# Mutating a nanobody against an Mrr-like domain protein

The target was the restriction system protein Mrr-like N-terminal domain-containing protein.

Target sequence: MSRRREEQDLMDKTILAMLAKGHVHWTDLEKKVLATCHPSATRTRFDNRLRYLLKKGYIERVSRGIYRVTESGEKYMEII

Starting nanobody: QVQLQESGGGLVQAGGSLRLSCAASGSLKNMFFEGWYRQAPGKEREFVATILYSYFMLYADSVKGRFTISRDNAKNTVYLQMNSLKPEDTAVYYCAVYSLGKGSTTGLQYYWGQGTQVTVSS

Here is the predicted structure of the unmutated complex.
């Protein structure tokens, strides 16, 4: 597994784990994810992973700026 | 305010085990990250393991299946059990705790230990 793929998987898992504790506003999520995944994490990488997870249906918007993990996202978190 | 003290580092042969401890003094509010980073000579500091929200255990791929993070609430201490150690695990290991105040008015608070050396000989 390449370093880039490993870093993406860690970021995805971190996002999903934090959302699994409850609905989280994206600004708090960003701060926590960038802190946790330092030094490889950037705002651009976070945005790209958030969009990917939304596109795949692993997370969903529940209101403006607020996200939750879906059932498929929970299963994905267990695989990666 | 809050101080973190690592212990448990040392010299061990490949295949061996060590347990790192991180004892916290003081009071922390709104913690979301308790965990470990490491830094080998000439390399950037890298994530090792965390117990997010005292519940979700996450590991770097390089340590999955070999390292286990846990905490003892009574002692306010986080542990890293390191088994099947490899020379590549040689690094200074740093304990870290992160907190975030409620809302957007309080930024991230970072607490770091001074580090403990782990050296794995072949």
């Amino acid at each position: 597994m390449s370093r880039r793929r490993e870093e993406q998987d860690l970021m995805d898992k971190t996002i999903l784990a934090m959302l699994a504790k409850g609905h989280v506003h994206w600004t708090d999520l960003e701060k926590k994810v960038l802190a946790t995944c330092h030094p490889s994490a950037t705002r651009t990488r976070f945005d790209n992973r958030l969009r990917y997870l939304l596109k795949k249906g692993y997370i969903e918007r529940v209101s403006r700026g607020i996200y939750r993990v879906t059932e498929s996202g929970e299963k994905y978190m267990e695989i990666i | 305010q809050v101080q973190l003290q690592e212990s448990g580092g040392g010299l061990v042969q490949a295949g061996g085990s060590l347990r790192l401890s991180c004892a916290a003094s003081g009071s922390l509010k709104n913690m979301f990250f308790e965990g470990w980073y490491r830094q080998a000579p000439g390399k950037e500091r890298e994530f090792v393991a965390t117990i997010l929200y005292s519940y979700f255990m996450l590991y770097a791929d390089s340590v999955k299946g070999r390292f286990t993070i846990s905490r003892d609430n009574a002692k306010n201490t986080v542990y890293l059990q390191m088994n099947s150690l490899k020379p590549e695990d040689t690094a200074v290991y740093y304990c870290a705790v992160y907190s975030l105040g409620k809302g957007s008015t309080t930024g991230l608070q970072y607490y770091w230990g001074q580090g403990t050396q782990v050296t794995v000989s072949s």

All structures and effects described here come from a prediction model, not from measurements, and real binding may differ.

## The CDR2 loop and its neighbours

The first variant was Phe56His/Leu100Lys, numbered sequentially along the chain. The binder's Phe56, in CDR2, rested on target Ala17, Ala20 and Lys21, while Leu100, in CDR3, lay against target Asp28, Lys31 and Lys32. Predicted affinity was far lower than for the starting design, which remained the incumbent, or best design so far. No reliable binding mode emerged. Both mutations made hydrophobic contacts more polar, and the new lysine may have repelled the target's lysines.

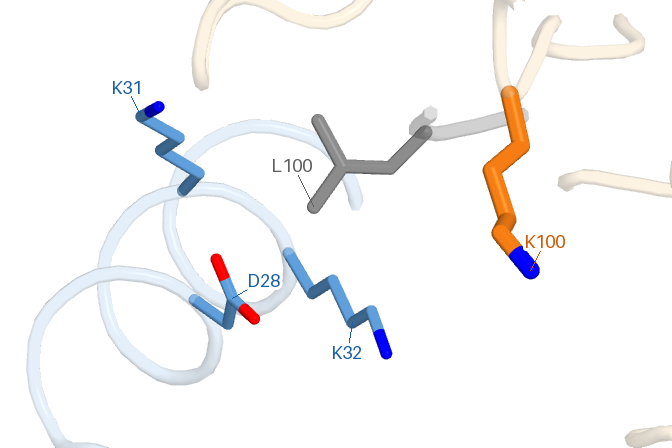
Leu100Lys overlaid on the earlier pose, with the old side chain in gray, the new one in orange and target Asp28, Lys31 and Lys32 in blue. Only one of the repeated predictions is pictured each time, with dashes for its possible hydrogen bonds; the discussion ignores those that don't recur across predictions.

Phe32Tyr/Leu52Phe changed two residues that touched target Met18: Leu52 in CDR2 and Phe32 in CDR1, which also met target Lys32. The prediction was a large loss in affinity. The binder could not be placed with confidence, perhaps because the space around Met18 had little room for extra bulk.

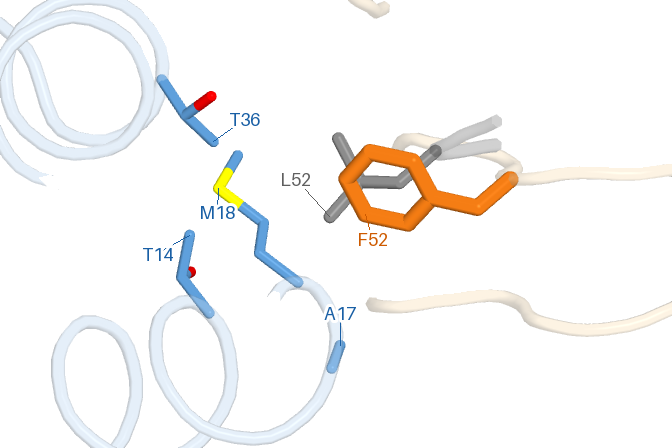
Leu52Phe overlaid on the earlier pose, near target Thr14, Ala17, Met18 and Thr36.

Tyr53Asp/Tyr55Ile lay entirely within CDR2. Tyr53 leaned on target Met18 and Lys21 and hydrogen-bonded to Lys32, whereas Tyr55 had no consistent partner. With these mutations, the complex was expected to be much less stable, and its geometry became uncertain. Losing the Tyr53 contacts seemed the likelier cause, though the pair did not isolate it.

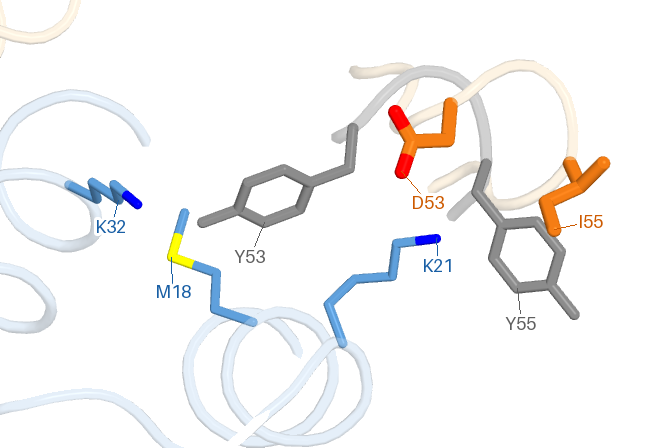
Tyr53Asp/Tyr55Ile overlaid on the earlier pose, beside target Met18, Lys21 and Lys32.

Tyr53Ser/Gly103Ala shortened the same tyrosine and added a methyl group to a CDR3 glycine that made no lasting target contact. Modelled affinity fell sharply. The binder adopted a different pose, with Ser53 lacking a regular partner and Ala103 just grazing target Ile66. Serine was probably too small to stand in for the ring.

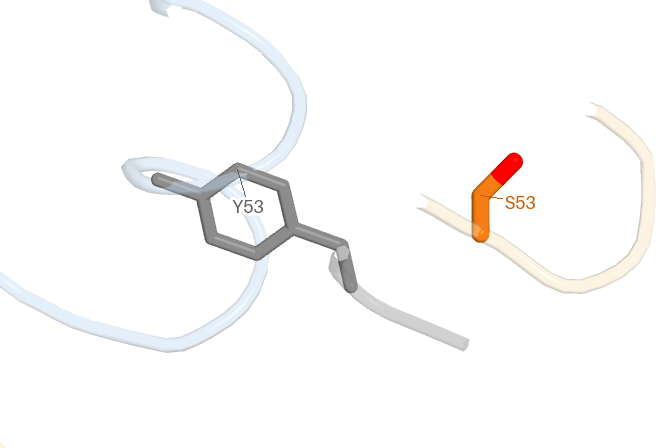
Tyr53Ser with the old binder overlaid on the new pose, where no target residue was near enough to draw.

In Phe33Tyr/Leu58Glu, the original CDR1 phenylalanine sat against target Thr36, and the CDR2 leucine against target Lys13 and Thr14. This variant was predicted to bind far less tightly than the incumbent and gave no dependable pose. Glutamate might have paired with Lys13, but burying its charge, or the new tyrosine hydroxyl, could have cost more than that offered.

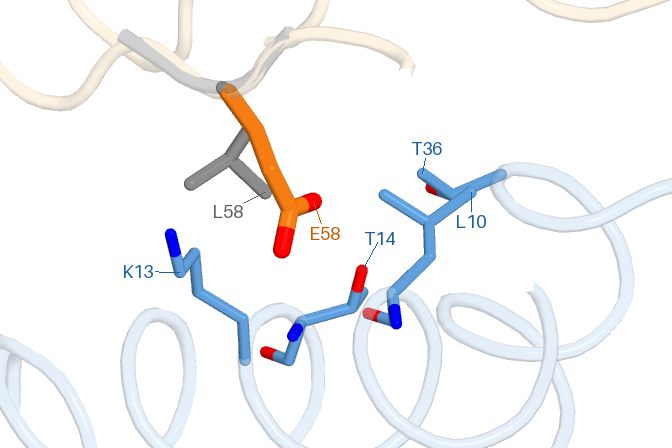
Leu58Glu overlaid on the earlier pose, with target Leu10, Lys13, Thr14 and Thr36.

## Around target Lys32, Ala35 and Thr36

Tyr98Phe removed the hydroxyl from a CDR3 ring that rested on target Ala35. Computed affinity was higher, and this variant became the incumbent. Phe98 kept the same contact, so the ring itself appeared to be the useful part. A hydroxyl must shed water to enter an interface, and phenylalanine may have avoided that cost.

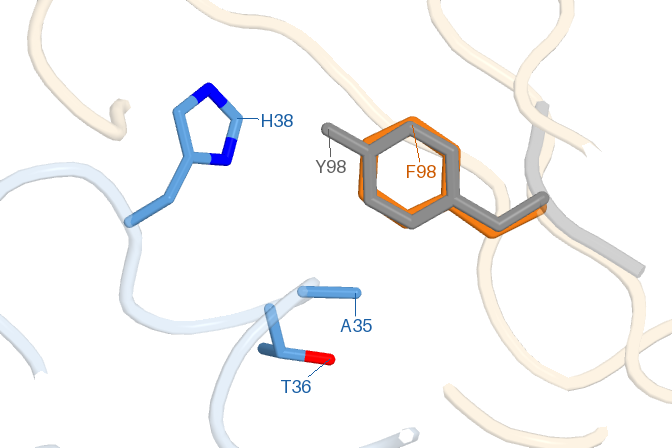
Tyr98Phe beside target Ala35, Thr36 and His38.

On that background, Phe32Trp/Tyr110His enlarged the ring touching target Met18 and Lys32 and replaced a CDR3 tyrosine lying on target Ala35. The model gave a large loss in affinity. Trp32 kept its partners, but His110 only brushed Ala35. Binder Leu108 also lost Ala35, and framework residues Tyr37 and Trp112 lost target His38, suggesting that this edge of the interface had loosened.

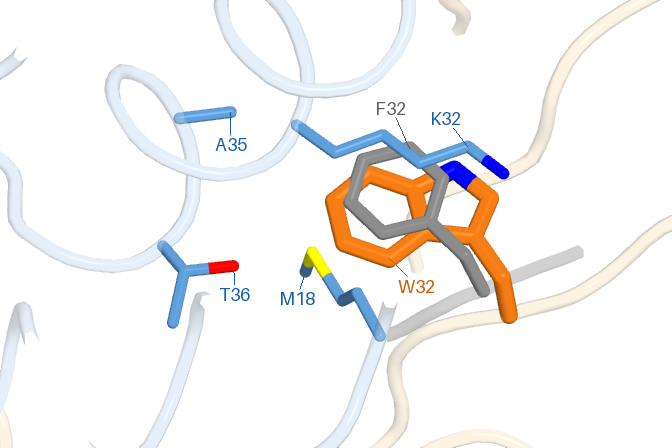
Phe32Trp among target Met18, Lys32, Ala35 and Thr36.

Phe32Trp/Leu108Trp combined the same CDR1 mutation with a tryptophan in place of the CDR3 leucine on target Ala35. The resulting complex was expected to be far less stable, and no trustworthy arrangement was found. Crowding was a plausible reason. Both Trp32 variants had fared badly, although each carried a second mutation.

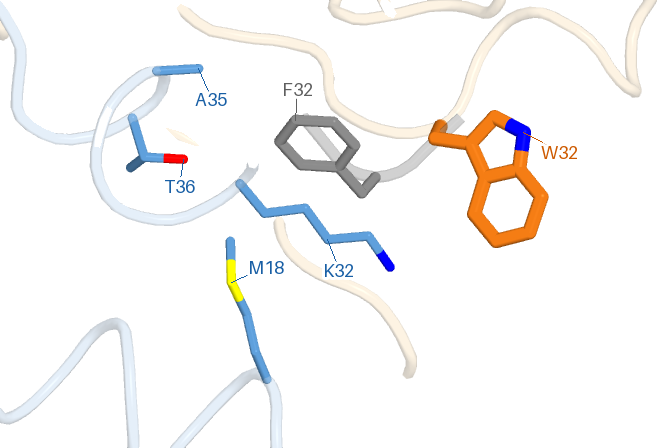
Phe32Trp overlaid on the earlier pose, near target Met18, Lys32, Ala35 and Thr36.

Tyr53Glu, on its own, put a negative charge where the tyrosine met target Met18, Lys21 and Lys32. Predicted affinity dropped steeply, and the binder had no well-defined position. Two nearby lysines might seem to invite an acid, but their attraction apparently could not replace a ring lying across methionine and the hydrocarbon part of a lysine.

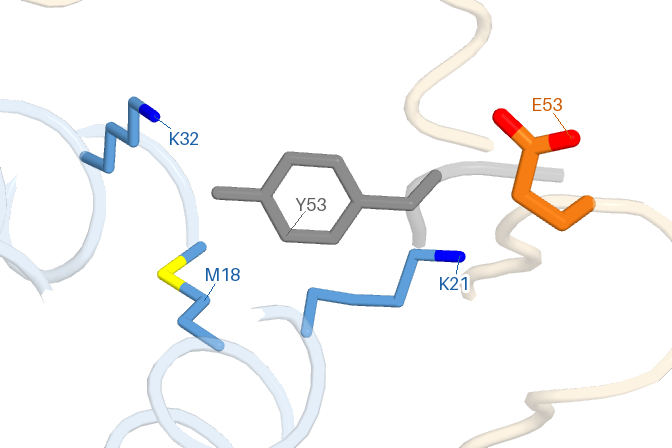
Tyr53Glu overlaid on the earlier pose, facing target Met18, Lys21 and Lys32.

Phe33Ser/Tyr110Arg exchanged two aromatics, which touched target Thr36 and Ala35 respectively, for polar residues. The variant was predicted to bind more tightly and became the incumbent, carrying Tyr98Phe with it. Both new side chains only skimmed those partners, while binder Phe98 gained contact with Thr36. Hydrogen bonds disappeared between binder Tyr37 and the target's Ala35 backbone, and between binder Arg45 and target His38. Removing rings may have let Phe98 settle closer, but neither mutation could be credited alone.

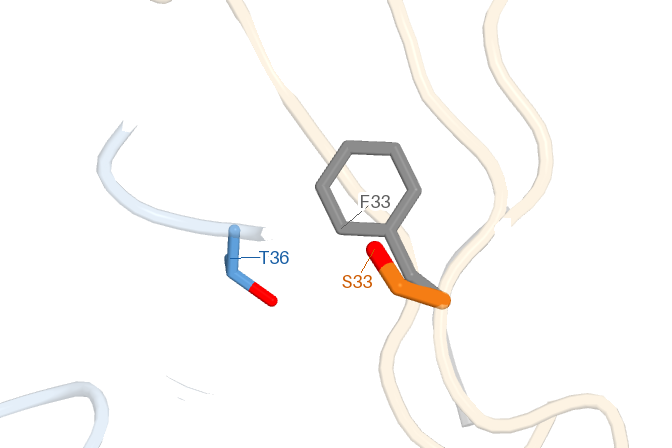
Phe33Ser next to target Thr36.

Leu108Tyr placed an aromatic ring where leucine contacted target Ala35. Against the new incumbent, computed affinity was much lower. Tyr108 still reached Ala35, but binder Tyr37 lost target His38, binder Leu100 lost target Asp28, and binder Asp61 came near the similarly charged target Asp9. The larger side chain may have nudged the whole nanobody.

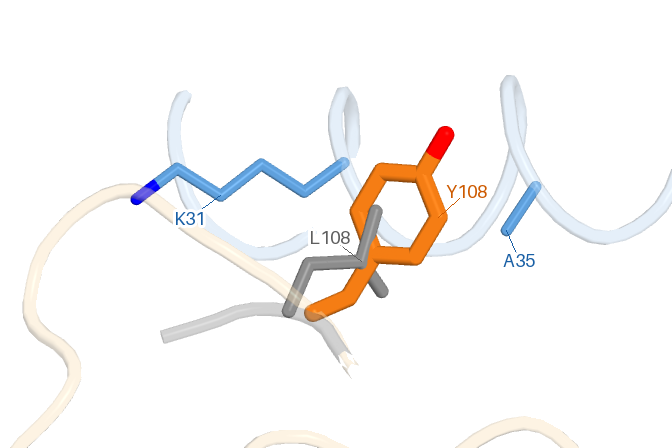
Leu108Tyr beside target Lys31 and Ala35.

Phe98Tyr restored the hydroxyl to the ring now touching target Ala35 and Thr36. The prediction was a loss in affinity. Tyr98 kept both contacts and even hydrogen-bonded to the Ala35 backbone, while binder Leu52 picked up target Thr14. The new bond presumably did not repay the cost of taking the hydroxyl out of water. Phenylalanine had now been favored in two backgrounds.

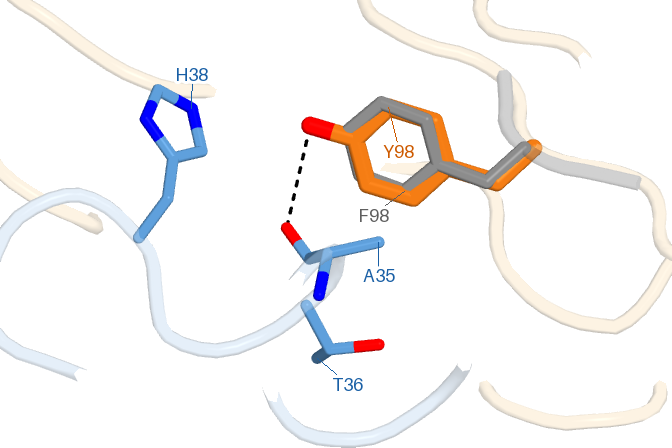
Phe98Tyr with target Ala35, Thr36 and His38.

## Along the target helix from Lys13 to Lys21

Phe56Lys/Leu58Tyr altered two CDR2 contacts, the phenylalanine on target Ala17 and the leucine on target Lys13 and Thr14. The complex was expected to be much less stable, and the model settled on no convincing pose. Lysine may have been unwelcome on a helix already bearing Lys13 and Lys21, and tyrosine may have fitted poorly.

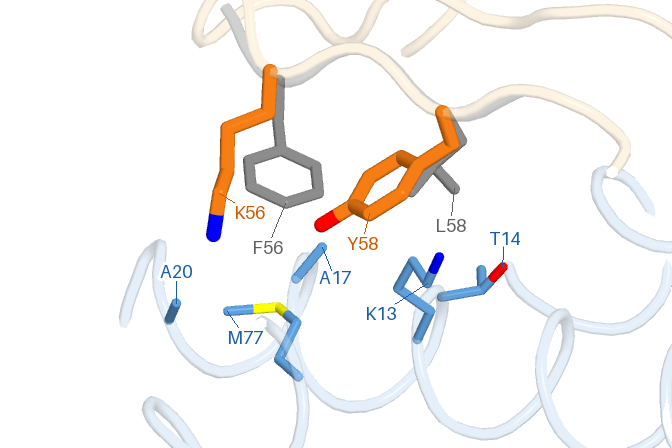
Phe56Lys/Leu58Tyr overlaid on the earlier pose, along target Lys13, Thr14, Ala17 and Ala20.

Leu58Met/Phe98Leu kept both sites hydrophobic, one facing target Lys13 and Thr14, the other Ala35 and Thr36. Modelled affinity fell a long way. All those contacts survived and Met58 added target Leu10, while binder Lys64 moved away from the like charge of target Lys13. The contacts did not explain this result.

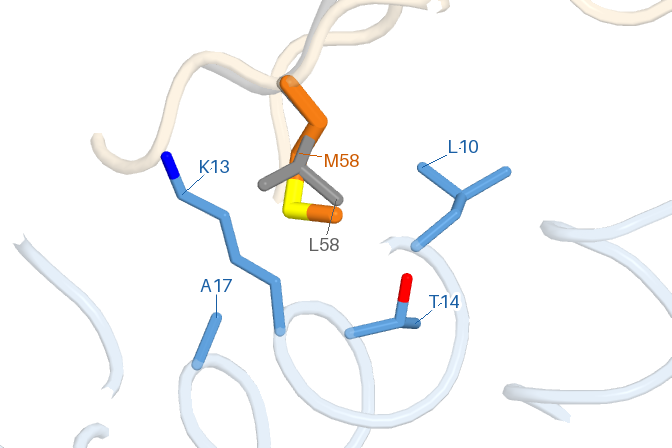
Leu58Met among target Leu10, Lys13, Thr14 and Ala17.

Leu52Thr/Phe98His brought polar groups to the positions against target Met18 and against Ala35 and Thr36. This variant was predicted to bind far more weakly than the incumbent, and its placement was unreliable. Either mutation could have spoiled a largely nonpolar contact.

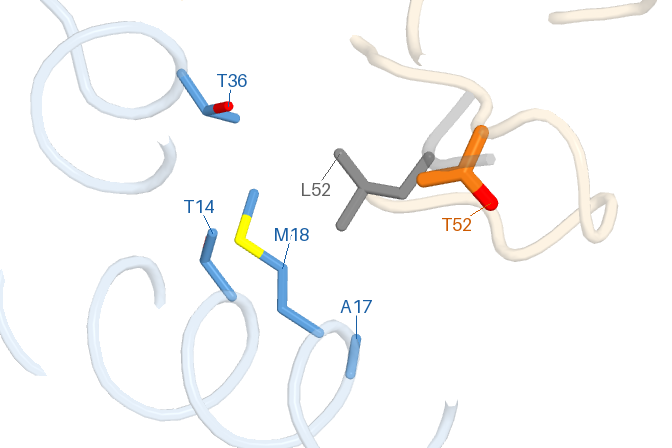
Leu52Thr overlaid on the earlier pose, with target Thr14, Ala17, Met18 and Thr36.

Tyr53Lys substituted a positive, flexible chain for the ring that met target Met18, Lys21 and Lys32. Computed affinity was far lower, with no clear binding mode. Repulsion from the target's lysines may have contributed, but since glutamate had also fared badly, losing the tyrosine was the simpler shared explanation.

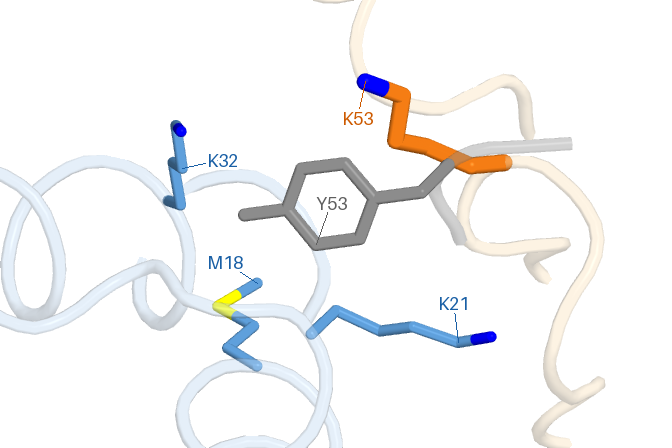
Tyr53Lys facing target Met18, Lys21 and Lys32.

Tyr53Trp/Leu108Glu offered those same target residues a larger aromatic and replaced the leucine on target Ala35 with an acid. The model returned a large loss in affinity and could not position the binder reliably. Tryptophan may have been too bulky or missed the tyrosine's hydrogen bond, and glutamate was an unlikely match for alanine's methyl group.

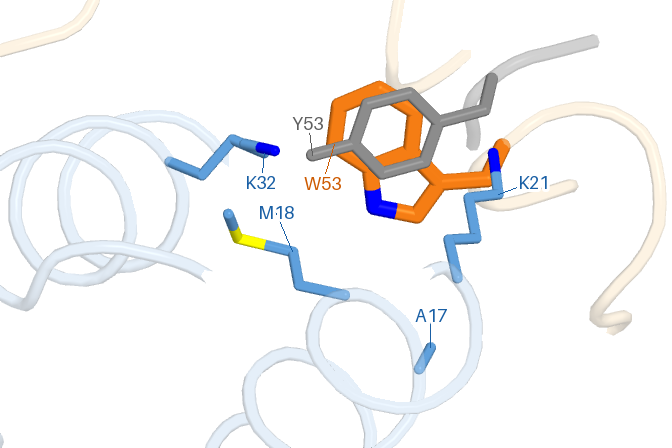
Tyr53Trp near target Ala17, Met18, Lys21 and Lys32.

Leu58Tyr, this time alone, put a ring in place of the leucine lying on target Lys13 and Thr14. With it introduced, the complex was expected to be far less stable. Tyr58 kept Lys13 but traded Thr14 for target Ala17. Binder Leu52 took up Thr14, while binder Tyr37 and Trp112 both lost target His38. The ring may have been too large for the leucine's place, tilting the framework away from the target.

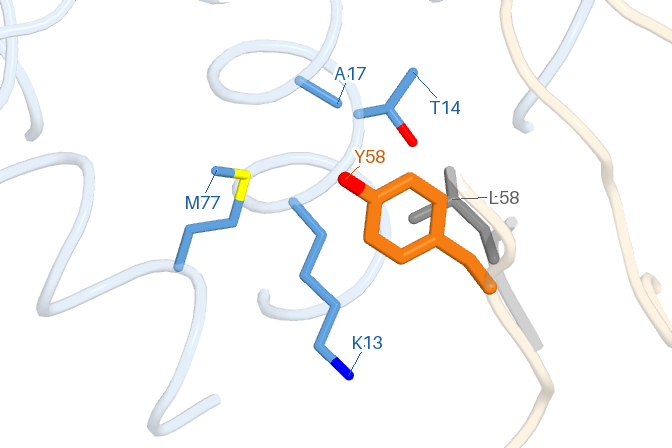
Leu58Tyr beside target Lys13, Thr14, Ala17 and Met77.

Phe32Asp/Tyr53Val removed two rings that each engaged target Met18 and Lys32, with the tyrosine also touching Lys21. Predicted affinity fell, though by less than with the other position 53 variants. Asp32 formed a salt bridge with Lys32 but left Met18, and Val53 retained Met18 and Lys21 without the hydrogen bond. Binder Ser33 hydrogen-bonded to target Thr36, and binder Leu52 shifted from target Met18 to Thr14, which binder Leu58 lost. The new polar bonds and valine's nonpolar surface may have partly offset the thinner cover over Met18.

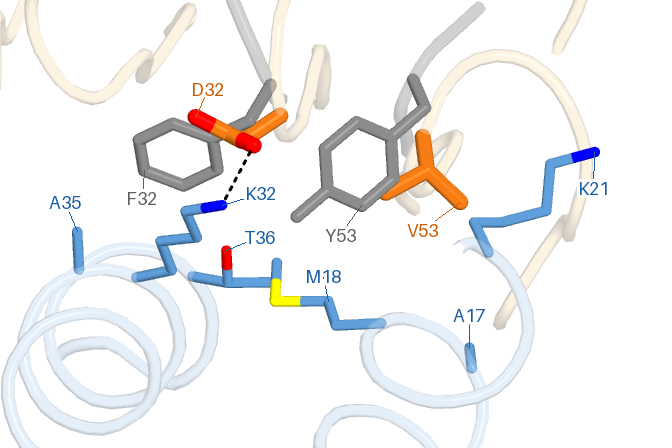
Phe32Asp/Tyr53Val among target Met18, Lys21, Lys32 and Thr36.

## The whole interface

The best design overall had this sequence: QVQLQESGGGLVQAGGSLRLSCAASGSLKNMFSEGWYRQAPGKEREFVATILYSYFMLYADSVKGRFTISRDNAKNTVYLQMNSLKPEDTAVYYCAVFSLGKGSTTGLQRYWGQGTQVTVSS

It carried Phe33Ser/Tyr98Phe/Tyr110Arg and was predicted to bind far more tightly than the starting nanobody, with a confidently modelled interface.

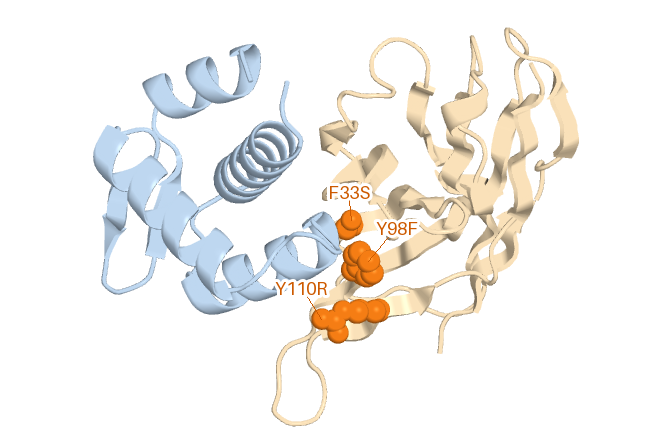
The final complex, with the target in pale blue, the binder in pale orange and the side chains of Phe33Ser/Tyr98Phe/Tyr110Arg as orange spheres.

The predictions favored a closely fitted, largely nonpolar surface. Binder Phe32, Leu52 and Tyr53 surrounded target Met18, with the tyrosine also hydrogen-bonding to target Lys32. Along the same helix, binder Phe47, Leu58 and Phe56 covered target Leu10, Lys13, Thr14 and Ala17. In CDR3, Phe98 and Leu108 shared target Ala35, and Leu100 lay on target Asp28 and Lys32. The framework took part too, with Tyr37, Arg45 and Trp112 gathered around target His38.

Single mutations gave the clearest guidance, favoring tyrosine over either charge at binder position 53, leucine over tyrosine at 58 and 108, and a ring without a hydroxyl at 98. Paired mutations suggested, less firmly, keeping phenylalanine at 32 and 56 and leucine at 52 and 100. Polar replacements were favored only at 33 and 110, where serine and arginine arrived together and made little contact. Elsewhere, the predictions argued against adding bulk to the hydrophobic contacts or trading them for charges, even where a target lysine offered a partner.